How a two-helix minibinder meets a loop-rich face of a DNA repair protein

The surface covered by this binder is mostly loop. One stretch is rich in proline and carries an arginine and two greasy residues; a second loop presents a methionine, a tyrosine and a glycine. Beside them runs a helix that offers two positively charged side chains. The patch therefore mixes flat nonpolar surface, exposed backbone and positive charge, and a good partner has to answer all three. The target is the methylated-DNA–protein-cysteine methyltransferase from Nitrososphaerota, possibly shown here as a single domain. Proteins of this family repair DNA by moving alkyl groups from damaged bases onto one of their own cysteines.

The target sequence: MSFNRRNSNKKTSTGHNNHIDGQAVYSLVSNIPPGKVVTYGQLATSLGNSRAARGIGKVLNKNPRPVIVPCHRVVCSDGHVGGYMYGKKRKISLLIKEGIPIDNDIIKDFEKYRISS

The binder is a minibinder of 74 residues, and its starting sequence is: MSELEREIEALEEEIERMFERMDREIARYARLLEENPSPELDRAYEQFVRERKAEWQALKAELDEAEEELAAAQ

Modelled complex:
Amino acid sequence: MSFNRRNSNKKTSTGHNNHIDGQAVYSLVSNIPPGKVVTYGQLATSLGNSRAARGIGKVLNKNPRPVIVPCHRVVCSDGHVGGYMYGKKRKISLLIKEGIPIDNDIIKDFEKYRISS
Amino acid sequence: MSELEREIEALEEEIERMFERMDREIARYARLLEENPSPELDRAYEQFVRERKAEWQALKAELDEAEEELAAAQ
């Protein structure tokens, strides 16, 4: 599954704006199928701001509809699962139930489960 | 097994039971929303999530404190 770049709003020609549209984040995340993952950086790039990866983590931590909007499928670029609003153990449990093998907080055979951009 | 170790196990079991209840309710909400989307049902789901997050945060804080105390005793 490929993530498409959203059309930019016409806001902010002023620079220094690291605005992250939470609804755009949740919409992109909703397309991640069970058994697959994407990285924070892939989401940031799809939103047109490749430097916003850390801010995406904060938006996902505020996800009002976890599991239905599958923020647990968003992981670190090195294959570490990362944090989760209900703790890392819960995130790992959800991913394992979807068939993703994890050892020491790292997805085994990571590129097999990561969606190509 | 020490008193503290028993407390840690009990807290871990309570957290697991909370997630089991949460999984069942999420499946129920997902089914209802798919069949009859409504803002009222969205709001009910979001309130349920807020309550579970508060419950988890309280249990996690108790668990963290107990684990810190155990580590300090060793």
């Amino acid at each position: 599954m490929s993530f498409n770049r959203r059309n930019s709003n016409k806001k902010t020609s002023t620079g220094h704006n690291n605005h992250i549209d939470g609804q755009a984040v949740y919409s992109l995340v909703s397309n991640i199928p069970p058994g697959k993952v994407v990285t924070y950086g892939q989401l940031a790039t799809s939103l047109g701001n490749s430097r916003a990866a850390r801010g995406i983590g904060k938006v996902l931590n505020k996800n009002p509809r976890p599991v239905i909007v599958p923020c647990h499928r968003v992981v670190c670029s090195d294959g570490h699962v990362g944090g989760y609003m209900y703790g890392k153990k819960r995130k790992i449990s959800l991913l394992i139930k979807e068939g993703i093998p994890i050892d020491n907080d790292i997805i085994k055979d990571f590129e097999k489960y990561r969606i190509s951009s | 097994m020490s008193e503290l170790e028993r407390e840690i196990e009990a807290l871990e079991e309570e957290i697991e039971r909370m997630f089991e209840r949460m999984d069942r309710e999420i499946a129920r909400y997902a089914r209802l929303l798919e069949e009859n989307p409504s803002p009222e049902l969205d709001r009910a789901y979001e309130q349920f999530v807020r309550e579970r997050k508060a419950e988890w945060q309280a249990l996690k804080a108790e668990l963290d404190e107990a684990e810190e105390e155990l580590a300090a005793a060793q």

Everything described here, structures and outcomes alike, is computed by a prediction model; nothing has been tested at the bench.

On the target, the proline-rich loop runs from Pro64 through Arg65, Pro66 and Val67 to Ile68, the second loop holds Met85, Tyr86 and Gly87, and the helix supplies Arg90 and Lys97. Two binder helices make the contacts. From the first, Phe19 rests on target Tyr86 and Arg90, Met22 on Tyr86, Ile26 on Val67 and Ala30 on Ile68, while Asp23 forms salt bridges with Arg90 and Lys97. From the second, Asp42 pairs with target Arg65, Tyr45 covers Arg65 and Ile68 and hydrogen-bonds to the backbone of Pro66, and Glu46 lies on Pro64. Further along, Val49, Lys53 and Trp56 gather around target Tyr86. Each candidate below changes one or two binder residues in the current lead, and an edit is kept only if the predicted result improves.

The first candidate places proline in place of Val49, in the middle of the second helix. Val49 lies against target Pro66, and its backbone hydrogen-bonds to Tyr86. The proline variant is predicted to be strongly affinity-lowering, so the starting design remains the current lead. The model finds no placement it trusts, which leaves no new contacts to read. A likely reason is that proline fits poorly inside a helix and disturbs the segment that carries these contacts.

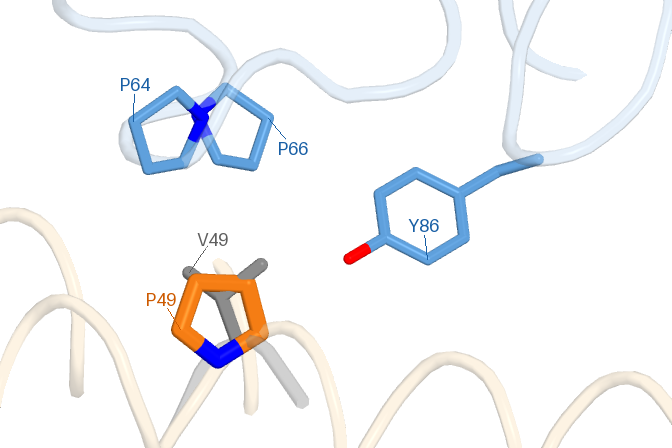
Proline in place of Val49 on the binder, with the old side chain in gray, the new one in orange and target residues Pro64, Pro66 and Tyr86 in blue. Each close-up shows one of several predicted models, with close polar atoms joined by dashes; a bond that most other predictions lack is treated as absent in the text.

Next comes glutamine in place of Asp23, on the first helix. The aspartate's negative charge is shared between two positive target residues, Arg90 and Lys97. Engineered into the current lead, this edit is predicted to loosen binding to the target by a wide margin, and it is dropped. Again the model gives no reliable pose. Glutamine is polar and only slightly larger but carries no charge, so the loss of both salt bridges probably accounts for much of the damage.

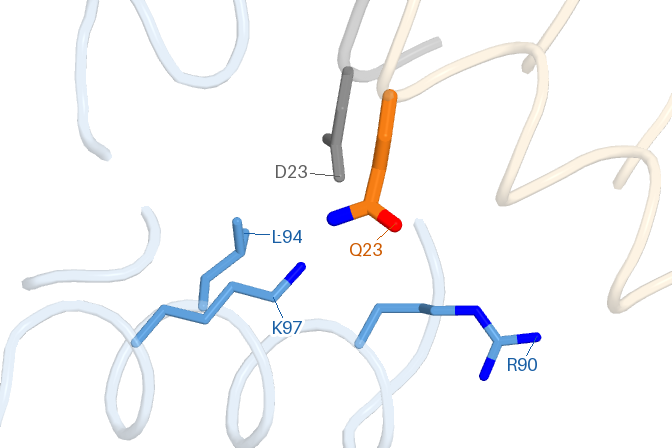
Glutamine in place of Asp23 on the binder, near target residues Arg90, Leu94 and Lys97.

Another candidate has serine in place of Arg52, on the second helix. This arginine sits at the edge of the interface, with only slight contact to target Tyr86. Judged against the current lead, the serine variant's predicted hold on the target is neither clearly firmer nor looser, and Arg52 stays. Serine makes a hydrogen bond to Tyr86, while the neighboring backbone bond from Val49 to that same tyrosine disappears. The gain and the loss may roughly cancel.

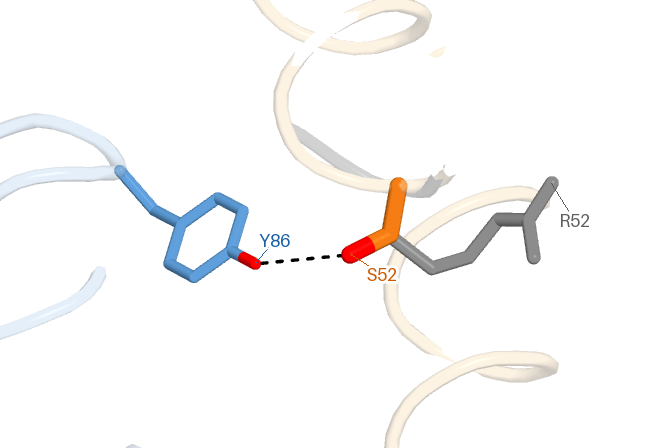
Serine in place of Arg52 on the binder, near target Tyr86.

Two edits arrive together in the next candidate: methionine in place of Ala30 on the first helix, and valine in place of Glu46 on the second. Ala30 touches target Ile68 with its small side chain, and Glu46 lies on Pro64. The summary for the pair is a predicted improvement, and both edits are carried forward. Met30 still covers Ile68, and Val46 now reaches Arg65 as well as Pro64. Both changes put more nonpolar side chain against a largely nonpolar stretch, which may be why they help, though nothing here separates one from the other.

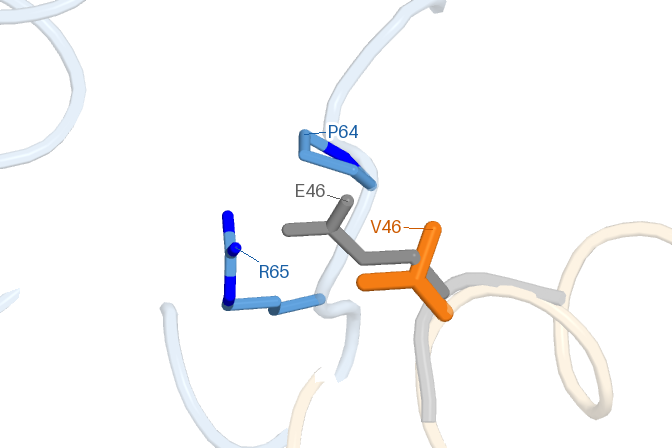
Valine in place of Glu46 on the binder, near target residues Pro64 and Arg65.

The following candidate also carries two edits, both on the second helix: glutamate in place of Asp42 and phenylalanine in place of Tyr45. Asp42 holds a salt bridge with target Arg65. Tyr45 covers Arg65 and Ile68, and its side chain hydrogen-bonds to the backbone of Pro66. The double variant is predicted to be strongly affinity-lowering, and neither edit is kept. Glu42 finds no lasting partner on the target even though its charge is unchanged, and Phe45 keeps its packing but has no hydroxyl with which to hydrogen-bond. Elsewhere, Ile26 gains contact with Ile68 and Val46 loses Arg65. The missing polar contacts are the likely cause, but how the blame divides between the two edits is unknown.

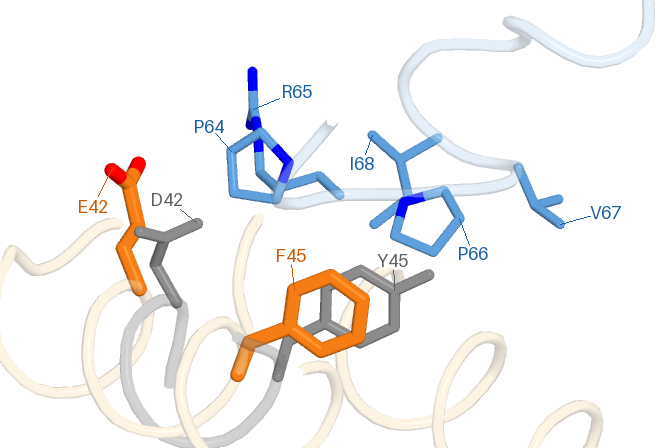
Phenylalanine in place of Tyr45 and glutamate in place of Asp42 on the binder, near target residues Pro64, Arg65, Pro66, Val67 and Ile68.

Attention shifts to Lys53, farther along the second helix, with valine in its place. The lysine hydrogen-bonds to the backbone of target Asn61, and the rest of its long side chain lies along Tyr86. Engineered into the current lead, the valine edit is predicted to loosen binding to the target severely, and Lys53 is retained. Valine still touches Tyr86, but the bond to Asn61 is gone, and so is the backbone bond from Val49 to Tyr86. The shorter side chain probably cannot cover as much of the target.

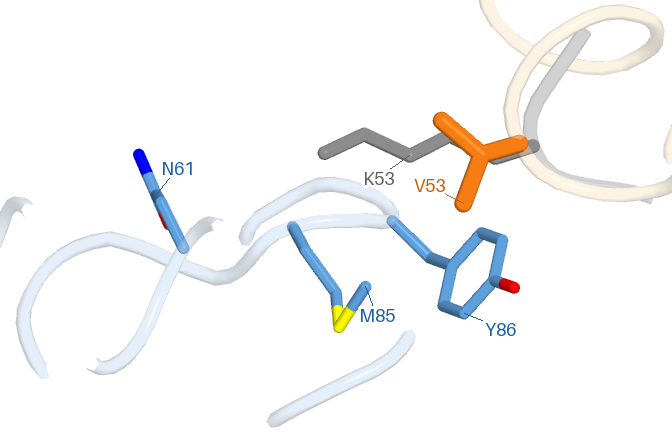
Valine in place of Lys53 on the binder, near target residues Asn61, Met85 and Tyr86.

Phenylalanine in place of Trp56 is the next edit. This tryptophan, on the second helix, spreads over target Tyr86 and Gly87. Judged against the current lead, the phenylalanine variant's hold on the target is predicted to be about the same, and the tryptophan stays. Phe56 keeps its contact with Tyr86 but gives up Gly87. An aromatic ring against Tyr86 seems to be enough here, even a smaller one.

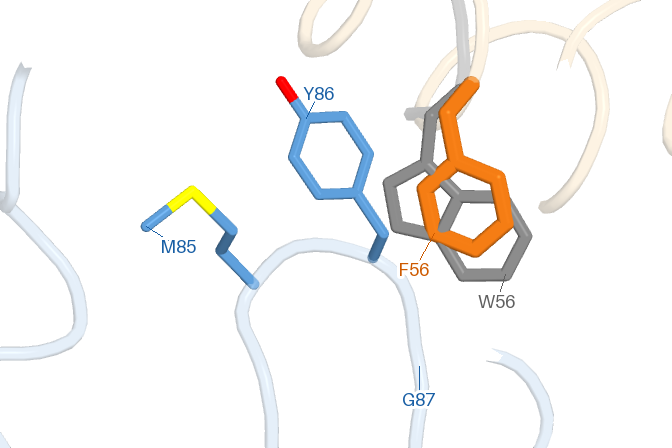
Phenylalanine in place of Trp56 on the binder, near target residues Met85, Tyr86 and Gly87.

Position 53 comes up again, this time with alanine in place of Lys53. The lysine's contacts are as before, a bond to the backbone of target Asn61 and packing along Tyr86. The summary for this edit is a predicted setback, plain but smaller than the one for valine, and it is not adopted. Alanine still meets Tyr86 and has nothing to offer Asn61. Like valine, it is much shorter than lysine, and lost reach remains a reasonable explanation.

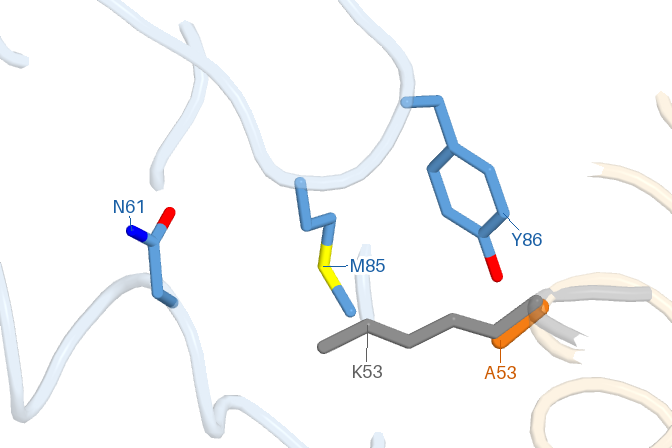
Alanine in place of Lys53 on the binder, near target residues Asn61, Met85 and Tyr86.

A third edit at this position puts methionine in place of Lys53, once more set against the lysine's bond to Asn61 and its packing on Tyr86. The methionine variant is predicted to be affinity-enhancing, and it becomes the current lead. The bond to Asn61 is lost here too, so that loss alone cannot explain the valine and alanine results. What sets methionine apart is contact with target Met85 in addition to Tyr86. A long, nonpolar side chain appears to suit this spot.

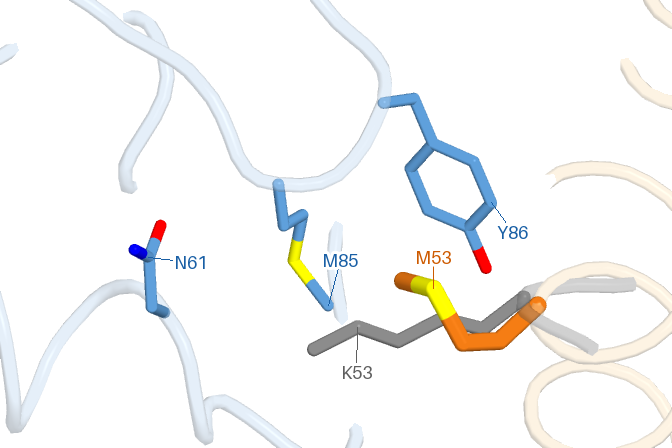
Methionine in place of Lys53 on the binder, near target residues Asn61, Met85 and Tyr86.

With Met53 in place, the next candidate has histidine in place of Val49. The valine still packs against target Pro66 while its backbone bonds to Tyr86. Engineered into the current lead, the histidine edit is predicted to tighten binding to the target, and it is carried forward. His49 keeps both of the valine's contacts and adds a hydrogen bond of its own to Tyr86. That added polar contact, made without giving up the packing, is the probable source of the gain.

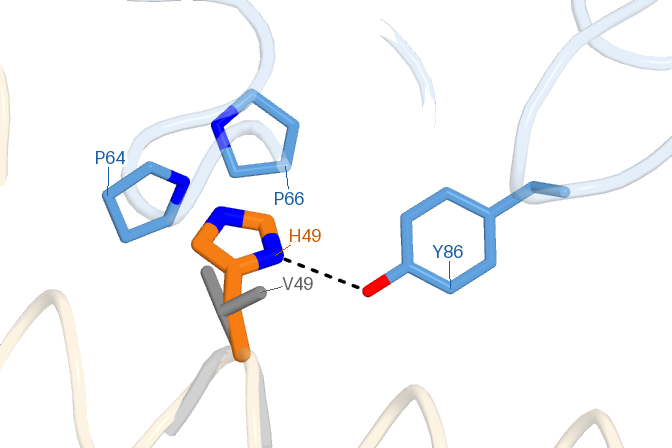
Histidine in place of Val49 on the binder, near target residues Pro64, Pro66 and Tyr86.

Tryptophan in place of Arg52 follows. In the current lead this arginine lies more fully against target Tyr86 than it does in the starting design. Judged against that lead, the tryptophan variant's predicted hold on the target is much looser, and Arg52 stays. The model no longer offers a dependable pose, so there are no contacts to compare. A broad, mostly nonpolar ring system may simply be a poor match for this edge position.

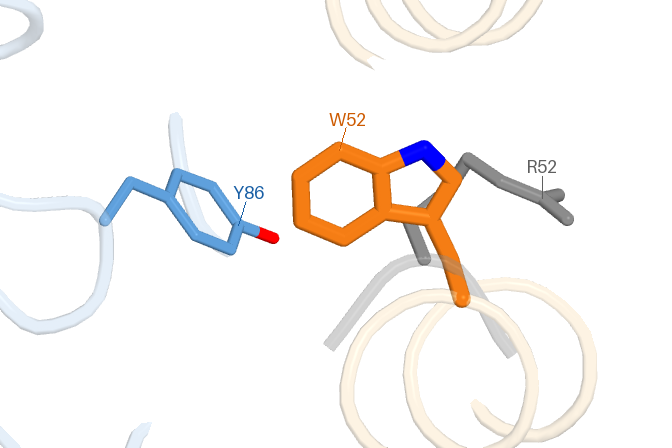
Tryptophan in place of Arg52 on the binder, near target Tyr86.

The same position then receives asparagine in place of Arg52, with the arginine's packing on target Tyr86 again at stake. The summary for this edit is a neutral change, as predicted, and the lead is unaltered. Asn52 also rests on Tyr86. Around it, His49 picks up contact with Pro64 and Tyr86, and the backbone of Met53 bonds to Tyr86. These extra contacts bring no predicted gain, and the contacts do not say why.

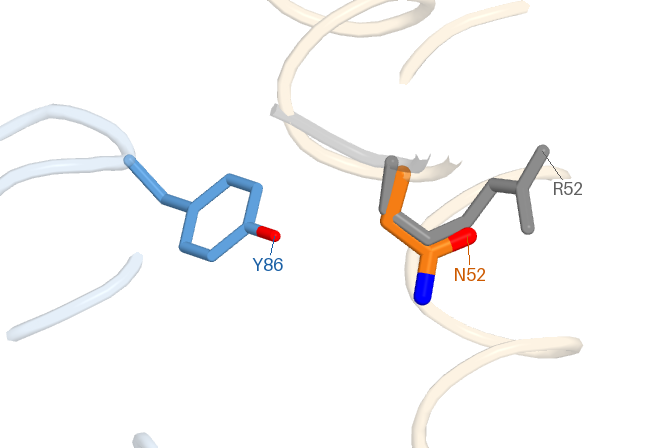
Asparagine in place of Arg52 on the binder, near target Tyr86.

Another pair joins the two helices: proline in place of Phe19 on the first, and glutamate in place of Arg52 on the second. Phe19 covers target Tyr86 and Arg90, and Arg52 lies on Tyr86. The double variant is predicted to be strongly affinity-lowering, and both edits are discarded. Pro19 touches only Arg90, and Glu52 makes only marginal contact with Tyr86. The backbone bond to Tyr86 passes from His49 to Met53. Losing the aromatic ring from Tyr86 may well matter, but the pair does not show which edit does the harm.

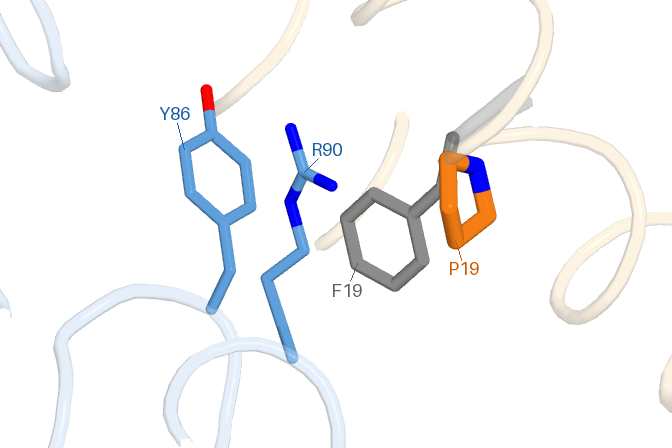
Proline in place of Phe19 on the binder, near target residues Tyr86 and Arg90.

The next candidate combines isoleucine in place of Val46 with asparagine in place of His49, both on the second helix. Val46 covers target Pro64 and Arg65; His49 packs on Pro66 and bonds to Tyr86 through both backbone and side chain. Engineered into the current lead, the two edits together are predicted to preserve binding to the target, and the lead stands. Ile46 keeps the valine's contacts. Asn49 keeps the packing and the backbone bond but not the side-chain bond. The slightly larger isoleucine may be making up for that loss, though the pair cannot settle it.

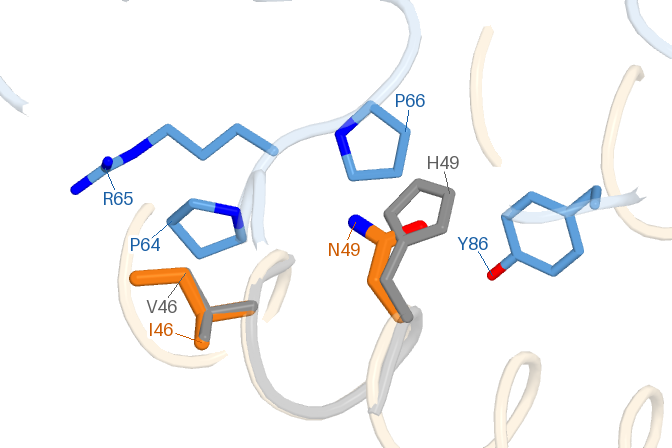
Asparagine in place of His49 and isoleucine in place of Val46 on the binder, near target residues Pro64, Arg65, Pro66 and Tyr86.

Isoleucine in place of Arg52 is tried next, against the same arginine contact with target Tyr86. Judged against the current lead, the isoleucine variant's hold on the target is predicted to be looser, and the edit is set aside. Ile52 still packs on Tyr86, and His49 gains contact with Pro64 and Tyr86 but loses its backbone bond to the tyrosine. Position 52 seems to favor polar side chains over nonpolar ones.

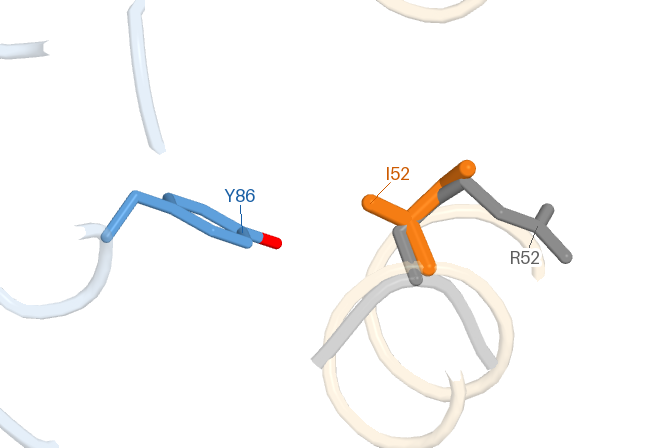
Isoleucine in place of Arg52 on the binder, near target Tyr86.

On the first helix, methionine in place of Leu33 tests the rim of the interface, where the leucine only grazes target Ile68. The summary is a neutral change, again by prediction, and Leu33 remains. Met33 makes fuller contact with Ile68, but the extra touch buys nothing measurable in the model. Both side chains are nonpolar and similar in size, which fits the small effect.

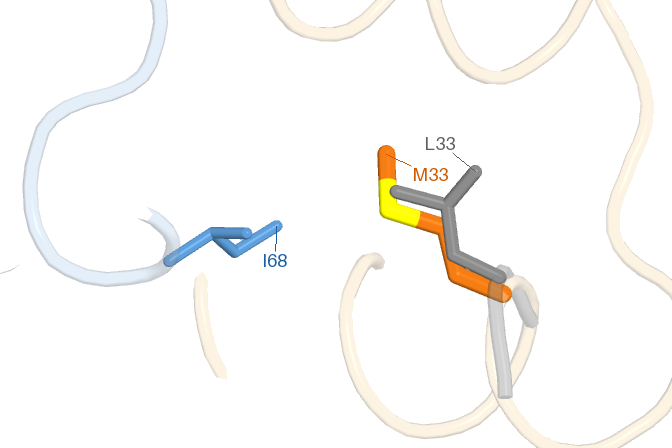
Methionine in place of Leu33 on the binder, near target Ile68.

Trp56 returns with isoleucine in its place. In the current lead the tryptophan packs on target Tyr86, and its side chain hydrogen-bonds to the backbone of Met85. The isoleucine variant is predicted to be strongly affinity-lowering, and the tryptophan is kept. Ile56 has no lasting contact with the target. Losses spread to other binder residues: Met22 leaves Tyr86, Val46 leaves Pro64, and His49 loses its backbone bond while gaining some packing on Tyr86. Isoleucine lacks an aromatic ring, and that is the likely root of the trouble.

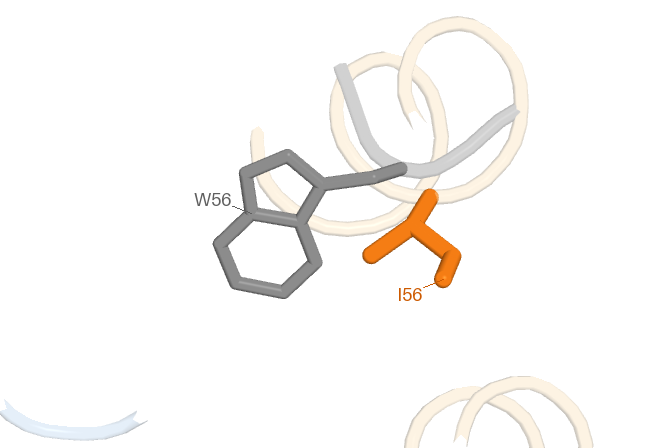
Isoleucine in place of Trp56, with the old binder laid onto the new pose and no target residue close enough to be drawn.

Tyrosine in place of Trp56 offers a different ring at the same site, compared with the same packing on target Tyr86 and bond to the Met85 backbone. Engineered into the current lead, the tyrosine edit is predicted to preserve binding to the target, with no reason to replace the tryptophan. Tyr56 packs on Tyr86 and hydrogen-bonds to that residue's backbone instead of Met85's. It keeps both an aromatic face and a polar group, which plausibly explains the even result.

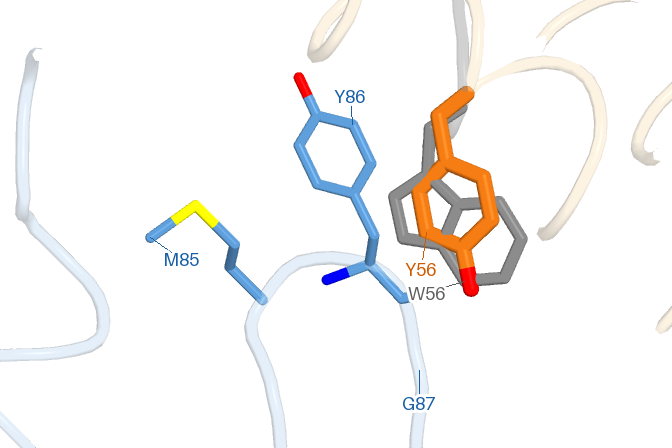
Tyrosine in place of Trp56 on the binder, near target residues Met85, Tyr86 and Gly87.

Leucine in place of Ile26 alters the middle of the first helix, where the isoleucine packs on target Val67. Judged against the current lead, the leucine variant's predicted hold on the target is looser, and Ile26 stays. Leu26 packs on Val67 as well, so the listed contacts do not explain the drop. The two side chains have the same size and polarity and differ only in shape, so fit may be the issue.

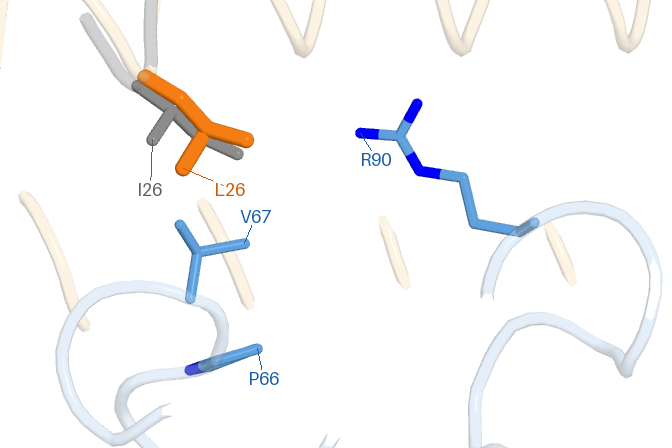
Leucine in place of Ile26 on the binder, near target residues Pro66, Val67 and Arg90.

The best design overall is therefore the lead that carries Met30, Val46, His49 and Met53. It is predicted to bind far better than the starting design, and its modelled interface is a confident one. Its sequence: MSELEREIEALEEEIERMFERMDREIARYMRLLEENPSPELDRAYVQFHRERMAEWQALKAELDEAEEELAAAQ

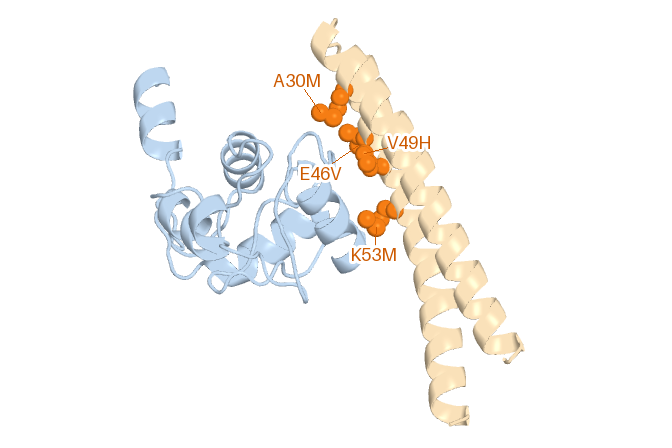
The whole final complex, with the target in pale blue, the binder in pale orange and the side chains that differ from the start as orange spheres.

What this target wants, as far as the predictions go, is a second helix centered on its Tyr86. At binder position 56 they favor an aromatic side chain: tryptophan, phenylalanine and tyrosine come out about even, while isoleucine fails badly. At 53 they favor a long, nonpolar methionine over lysine, and lysine over the short alanine and valine. At 49, histidine improves on valine and proline is strongly disfavored; asparagine holds level only alongside isoleucine at 46, so its own worth is unclear. Position 52 accepts arginine, serine or asparagine, but isoleucine and especially tryptophan are disfavored, and glutamate has been seen only beside a damaging partner or as one itself.

The target's positive charges call for negative ones placed with care. Asp23, facing Arg90 and Lys97, should keep its charge. Asp42, facing Arg65, and Tyr45, bonded to the Pro66 backbone, look worth keeping too, though they have been changed only together. Against the proline-rich loop, nonpolar side chains at 30 and 46 are favored as a pair, Ile26 is preferred to leucine, and position 33 is indifferent between leucine and methionine. Phe19 probably belongs over Tyr86 and Arg90, with the caution that its only replacement came with a second edit, and Met22 has not been varied at all. The things to avoid are proline within the contacting helices, the loss of charge at 23, and short side chains at 53 or a nonaromatic one at 56.